The target is a DUF2087 domain-containing protein from Actinomycetes.

Target sequence: MTAQSNFKKLVRARMEETGENYTTARAALLETRPSTDVLNDPREQAYAEHRTVVDRFLQGGRLTSWPSKRRTRAHLLLHLVTYFEPGRTYTEKQVNEILAALWQDYAFMRREMVEYGYLMRTADASTYCLATRAPDRAGTVLAAEAPAWEAMWLPGYLTS

Starting minibinder: SAAEEFFELLKRSPSLKYELELYLRLARRRPGFTFESLAEIISKARGFPKEAIEFALEKLAEQ

All structures and outcomes here come from computational predictions evaluated at the interface, and none has been measured.

The first candidate makes three changes to the starting design, the initial template: A2Y, S13N and E19Q. Binder A2 has no lasting target contact, S13 hydrogen-bonds to target E44, and E19 forms a salt bridge with target R43 while resting against W153. The result is a far poorer predicted binder, with no reliable placement on the target. Disturbing two polar contacts at once may be the cause.

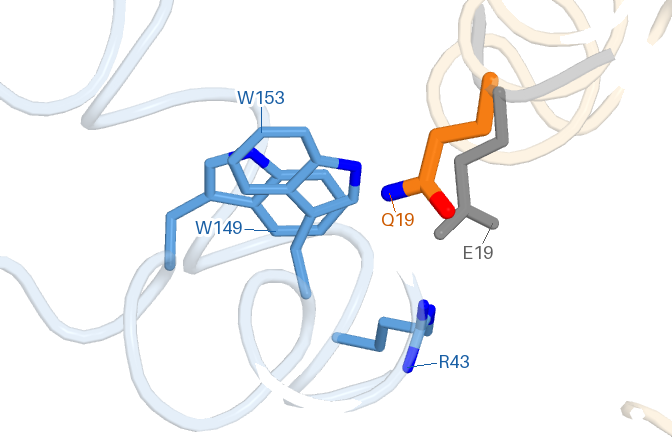
E19Q overlaid on the template's pose near target R43, W149 and W153, with the old side chain gray, the new one orange and target residues blue. Throughout, dashed lines are the polar contacts of just the one model drawn; the text goes by what most predictions agree on, which may be fewer bonds.

R30F replaces a binder loop arginine that forms a salt bridge with target E85. This candidate underperforms badly in silico, and its binding position is uncertain. Phenylalanine cannot pair with a carboxylate, which suggests that the positive charge matters here.

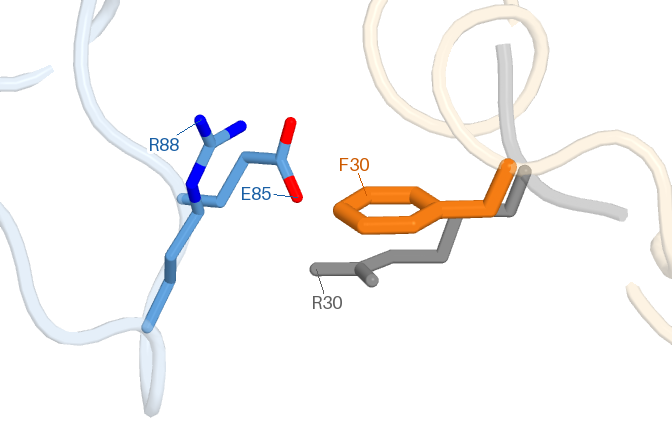
R30F overlaid on the template's pose, with target E85 and R88.

L9A shortens a leucine in binder helix 1 that makes no consistent contact with the target. Predicted binding is essentially unchanged, so the template stays. The alanine also remains out of contact.

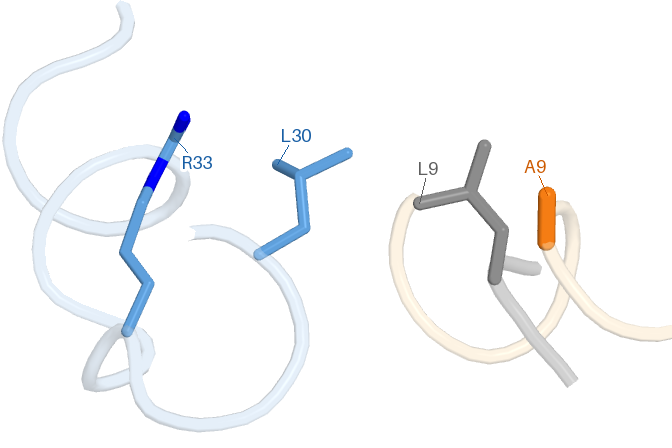
L9A, with target L30 and R33.

L9R puts a long, charged side chain in place of the same uninvolved leucine. In silico it performs on a par with the template and is not kept. The arginine finds no steady partner, so position 9 seems tolerant of both size and charge.

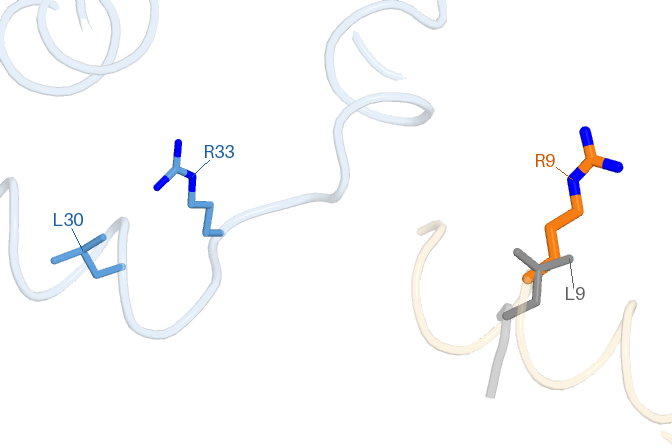
L9R, with target L30 and R33.

The next candidate combines F6L, L9G and L22I. Binder F6 and L9 lie off the interface, while L22 in helix 2 sits against target T82, W153 and Y157. It outperforms the template in silico and takes its place. I22 keeps the same partners, binder Y18 gains packing and a hydrogen bond with target R51, and binder Y23 gains a hydrogen bond to target S160. Isoleucine's branching may seat the helix more favorably, although its effect cannot be separated from the other changes.

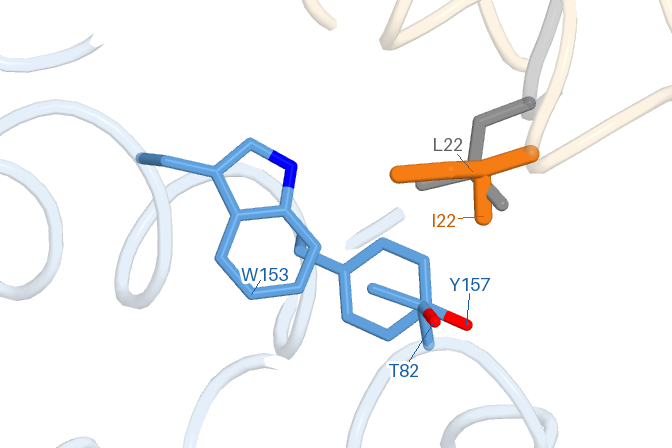
L22I, with target T82, W153 and Y157.

I22M, R25L and R30M come together. Binder I22 touches target T82, W153 and Y157, and R25, also in helix 2, hydrogen-bonds to target T82 and leans on Y83. Binder R30 pairs with target E85, close to the like-charged R88. Predicted binding is much poorer, and no dependable pose emerges. Neither leucine nor methionine can reproduce the arginines' polar contacts, which probably contributes.

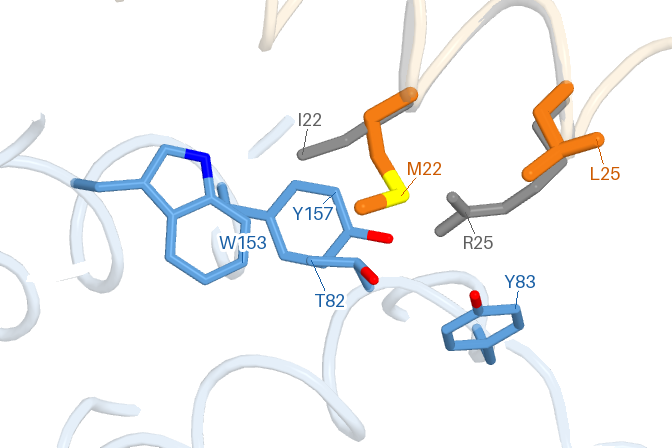
I22M and R25L overlaid on the template's pose, with target T82, Y83, W153 and Y157.

S15Y, E19D and L26H all fall in helix 2. Binder S15 hydrogen-bonds to target E44 and nestles against Y47 and W149, binder E19 contacts target R43 and W153, and binder L26 lies against target Y83, F84 and E85. The candidate underperforms by a wide margin in silico. In a shifted pose, Y15 hydrogen-bonds to target R43, D19 to W153, and H26 to T82 and Y157. However, binder S13 and position 15 lose their bonds to target E44, and binder Y18 its bond to target R51. The new bonds apparently cannot make up for those lost.

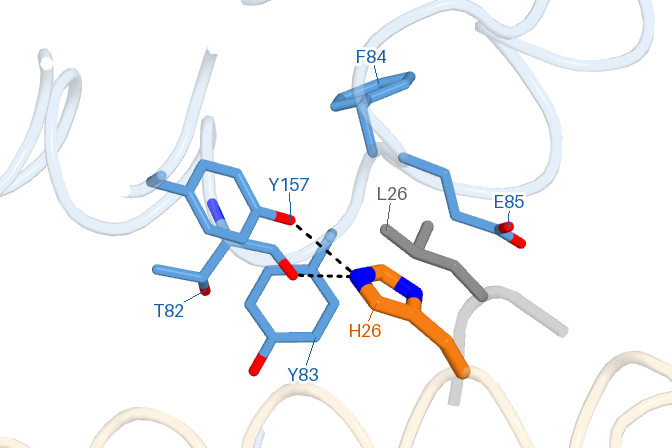
L26H, with target T82, Y83, F84, E85 and Y157.

Another helix 2 candidate carries S15A, I22P and Y23M. In the template, S15 bonds to target E44, I22 meets target T82, W153 and Y157, and Y23 rests on target Y157 and hydrogen-bonds to S160. This is a much poorer predicted binder that cannot be placed with confidence. Proline is likely to distort the helix, and the other changes each remove a hydrogen-bonding hydroxyl.

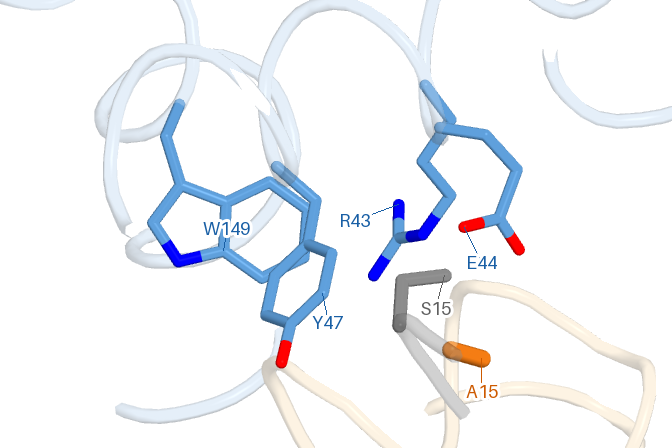
S15A overlaid on the template's pose, with target R43, E44, Y47 and W149.

Y18F, Y23A and R30K alter two helix 2 tyrosines and the loop arginine. Binder Y18 contacts target Y47 and R51, Y23 contacts target Y157 and S160, and R30 pairs with target E85. Together they strongly underperform in silico. K30 preserves the salt bridge and F18 settles against target Y47, W149 and W153, but A23 loses touch with the target, and binder I22 and L26 lose some packing. The tyrosine replacements look the likelier cause.

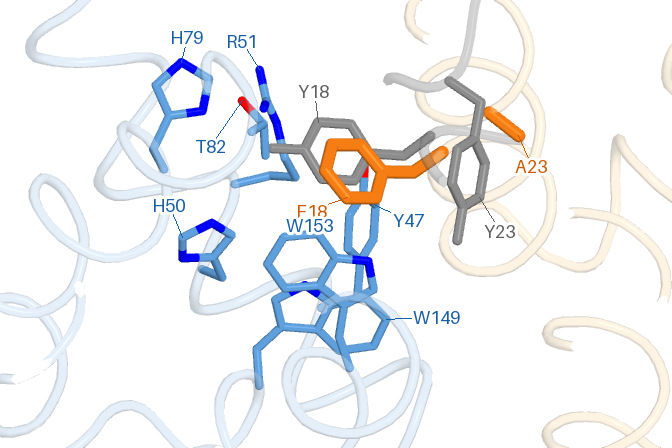
Y18F and Y23A, with target residues including Y47, R51, W149 and W153.

P14F, E19Y and R29I span helix 2. Binder P14 sits against target V38 and Y47, E19 engages target R43 and W153, and R29 only grazes target Y83. The outcome is a far poorer predicted binder without a well-defined pose. Two new aromatic rings may crowd the interface, and the salt bridge from position 19 can no longer form.

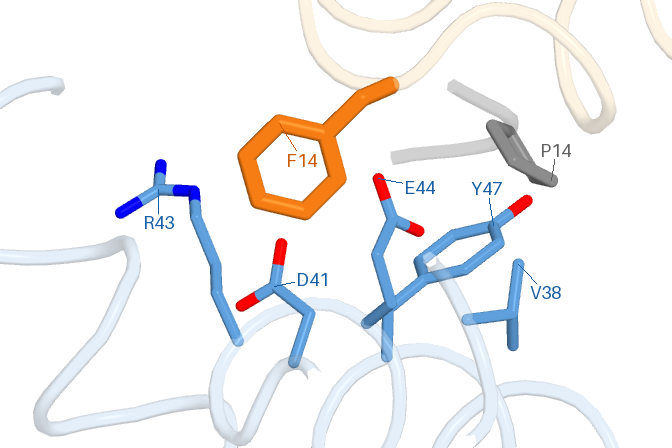
P14F overlaid on the template's pose, with target V38, E44, Y47 and their neighbors.

The following candidate has P14K, Y23G and L26I. The old proline touches target V38 and Y47, the tyrosine Y157 and S160, and the leucine Y83, F84 and E85. In silico, it underperforms heavily. Binder K14 retains target Y47 and adds a backbone hydrogen bond to E44, binder I26 meets target E85 and Y157, and G23 makes no stable contact. Glycine removes the aromatic ring and tends to destabilize helices, so it is a plausible contributor.

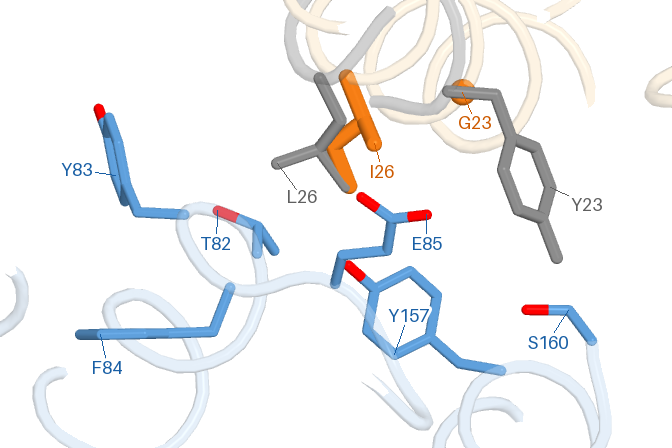
L26I and Y23G, with target T82, Y83, F84, E85, Y157 and S160.

P14R, Y23M and L26D revisit those binder positions, whose target partners include Y47, Y157 and F84, respectively. Predicted binding is again far poorer, this time with no trustworthy pose. An aspartate near target E85 could be repelled, on top of any packing lost at the other two sites.

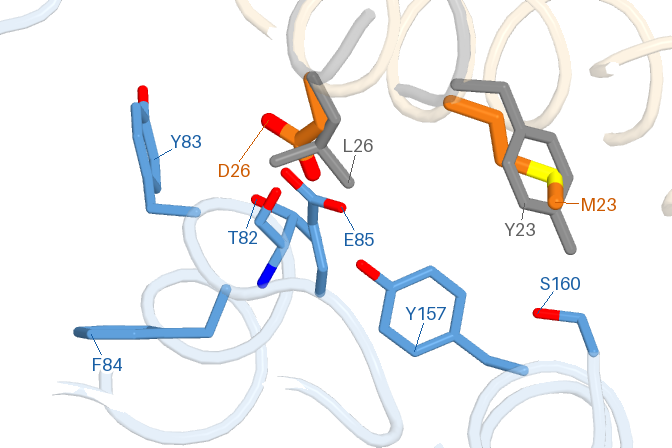
L26D and Y23M overlaid on the template's pose, with target Y83, F84, E85, Y157 and S160 among the residues drawn.

R30K alone changes the binder arginine that pairs with target E85 but lies near target R88. It gives a better predicted binder and becomes the template. Lysine keeps the salt bridge and packing without the close approach to R88, which probably eases repulsion. This also points to the tyrosine changes as the problem in the earlier candidate containing R30K.

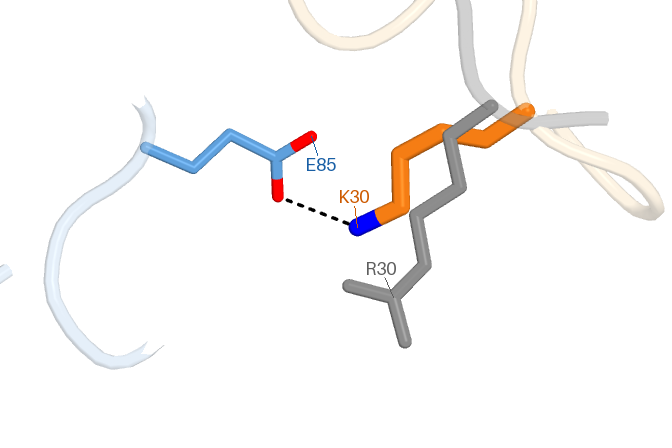
R30K beside target E85, with the old binder overlaid on the new pose.

A3L enlarges a helix 1 alanine that has no persistent target contact. The candidate underperforms in silico. The pose moves, with binder L3 touching the target's own A3 and F7. Binder E5 gains a salt bridge to target R26, and binder L6 and L26 reach target L30 and Y157, respectively. These added contacts do not explain the decline.

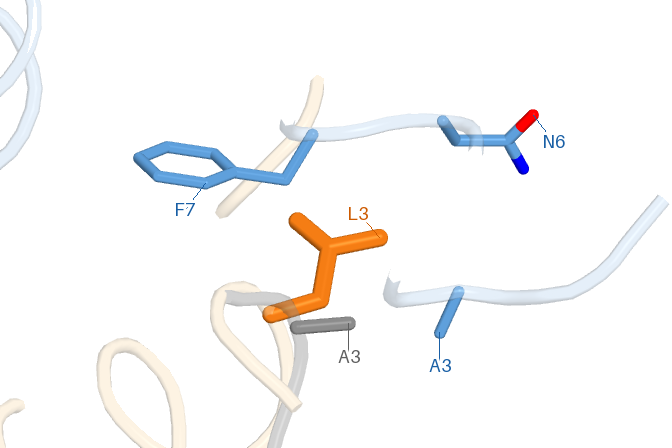
Binder A3L beside target A3, N6 and F7, with the old binder overlaid on the new pose.

A3L is next combined with L6F, which restores the starting phenylalanine, and L38A in helix 3. None of the three old residues steadily touches the target. This combination outperforms the template in silico and is carried forward. The pose shifts and binder F6 lies against target R33 and P34, while L3 and A38 stay off the interface. Binder Y18 gains target W149, and binder Y23 hydrogen-bonds to the backbone of target G156 and Y157. Binder Y18, E19 and I22 give up the hydrogen bond to target R51, the salt bridge to R43 and the packing on T82, respectively. The new seating seems worth these losses, but no single change can be credited.

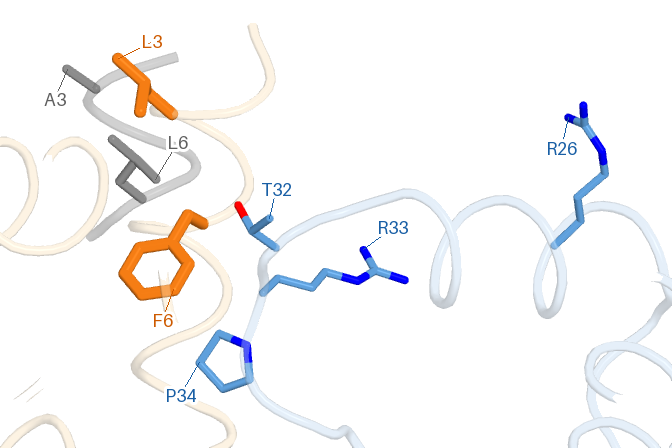
L6F and A3L, with target R26, T32, R33 and P34.

P14M, S15W and L26K are made on this template, where binder P14 touches target Y47, S15 bonds to target E44 beside Y47 and W149, and L26 rests on target Y157. A much poorer predicted binder results, with no convincing placement. Tryptophan may be too bulky for the serine's site, as tyrosine may have been, though both came with other changes.

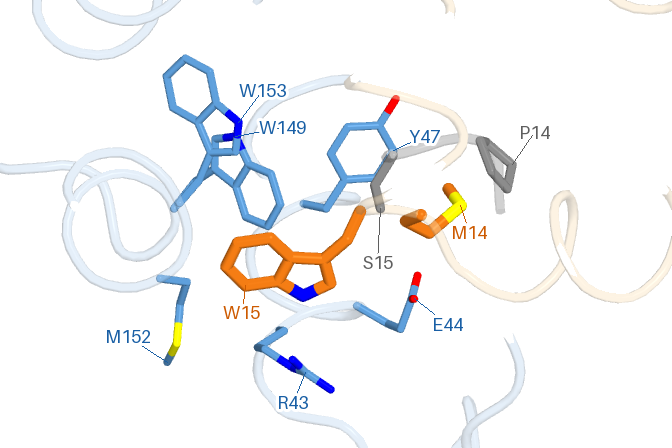
S15W and P14M, with target R43, E44, Y47, W149, M152 and W153.

In the candidate with S13H, P14V and Y23T, the old loop serine touches target P34 and bonds to E44, the proline meets Y47, and the tyrosine engages G156, Y157 and S160. It underperforms sharply in silico. In the altered pose V14 still meets target Y47, but H13 only brushes target E44 and T23 has no lasting partner. Earlier contacts with target R51, R43 and T82 return, apparently without offsetting these losses and reduced packing on target W149 and Y157.

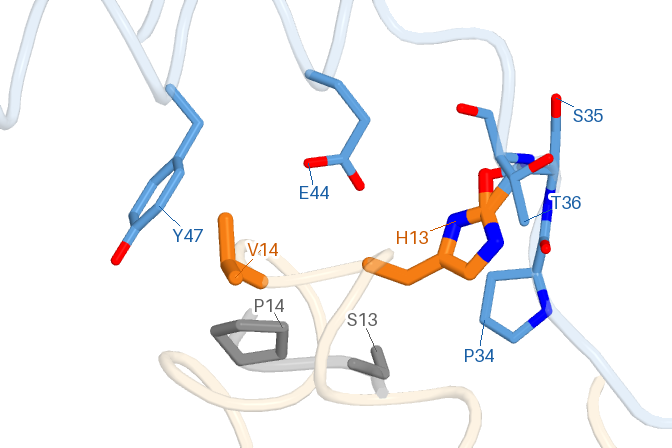
S13H and P14V, with target P34, S35, T36, E44 and Y47.

F33Y adds a hydroxyl to a binder loop phenylalanine that lies against target S160. The change makes a far poorer predicted binder. Y33 loses target contact, binder Y23 loses its bonds to the backbone of target G156 and Y157, and binder Y18 leaves target W149, while contacts with target R51, R43 and T82 reappear. The phenylalanine may help support the arrangement around Y23.

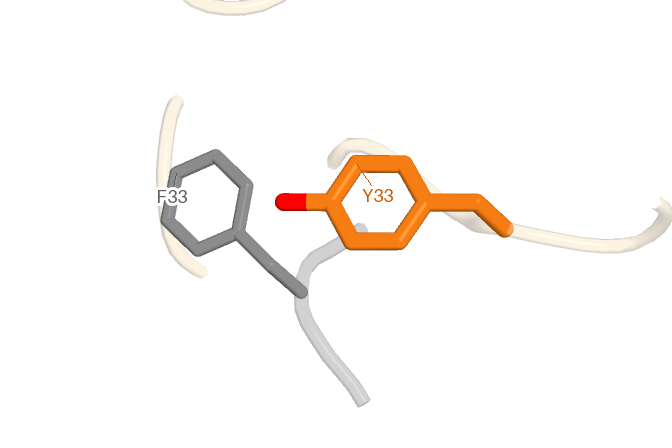
F33Y with the old binder overlaid on the new pose and no target residue near enough to draw.

The best design is the candidate made with A3L, L6F and L38A. It differs from the start by A3L, L9G, L22I, R30K and L38A, and is a far better predicted binder than the start, with a confidently modelled interface.

Final sequence: SALEEFFEGLKRSPSLKYELEIYLRLARRKPGFTFESAAEIISKARGFPKEAIEFALEKLAEQ

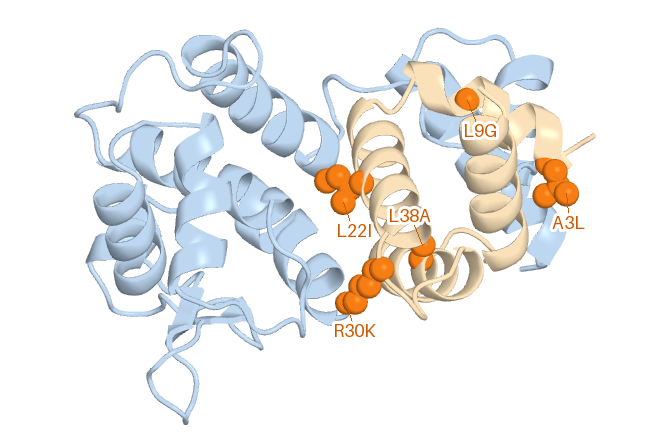
The final complex, with the target pale blue, the binder pale orange and side chains that differ from the start as orange spheres.

The predictions favor a binder whose helix 2 covers the target's aromatic Y47, W149, W153 and Y157, with polar contacts at both ends. At one end, the small hydroxyl-bearing binder residues S13 and S15 bond to target E44, while binder P14 rests on target Y47. Along the helix, binder Y18 and E19 lie against the target's rings, the aliphatic I22 and L26 cover target Y157, and R25 bonds to the backbone of target T82. Tyrosine at binder position 23 supplies both packing and hydrogen bonds near the target's C-terminus. Every candidate replacing it fares far worse, although these helix positions and S13 were only changed in combinations.

Single changes give firmer evidence for a positive side chain at binder position 30, preferably lysine, and for phenylalanine over tyrosine at 33. K30 pairs with target E85 when introduced, but in the final pose bonds to the backbone of target P86 and S160. Binder F6 adds packing on the target loop at R33 and P34, whereas binder position 9 is permissive. The predictions argue against bulky residues at binder positions 13 and 15, proline or glycine in the middle of helix 2, and polar or charged residues at 26, all inferred from combined changes. Extra contacts alone do not ensure better predicted binding.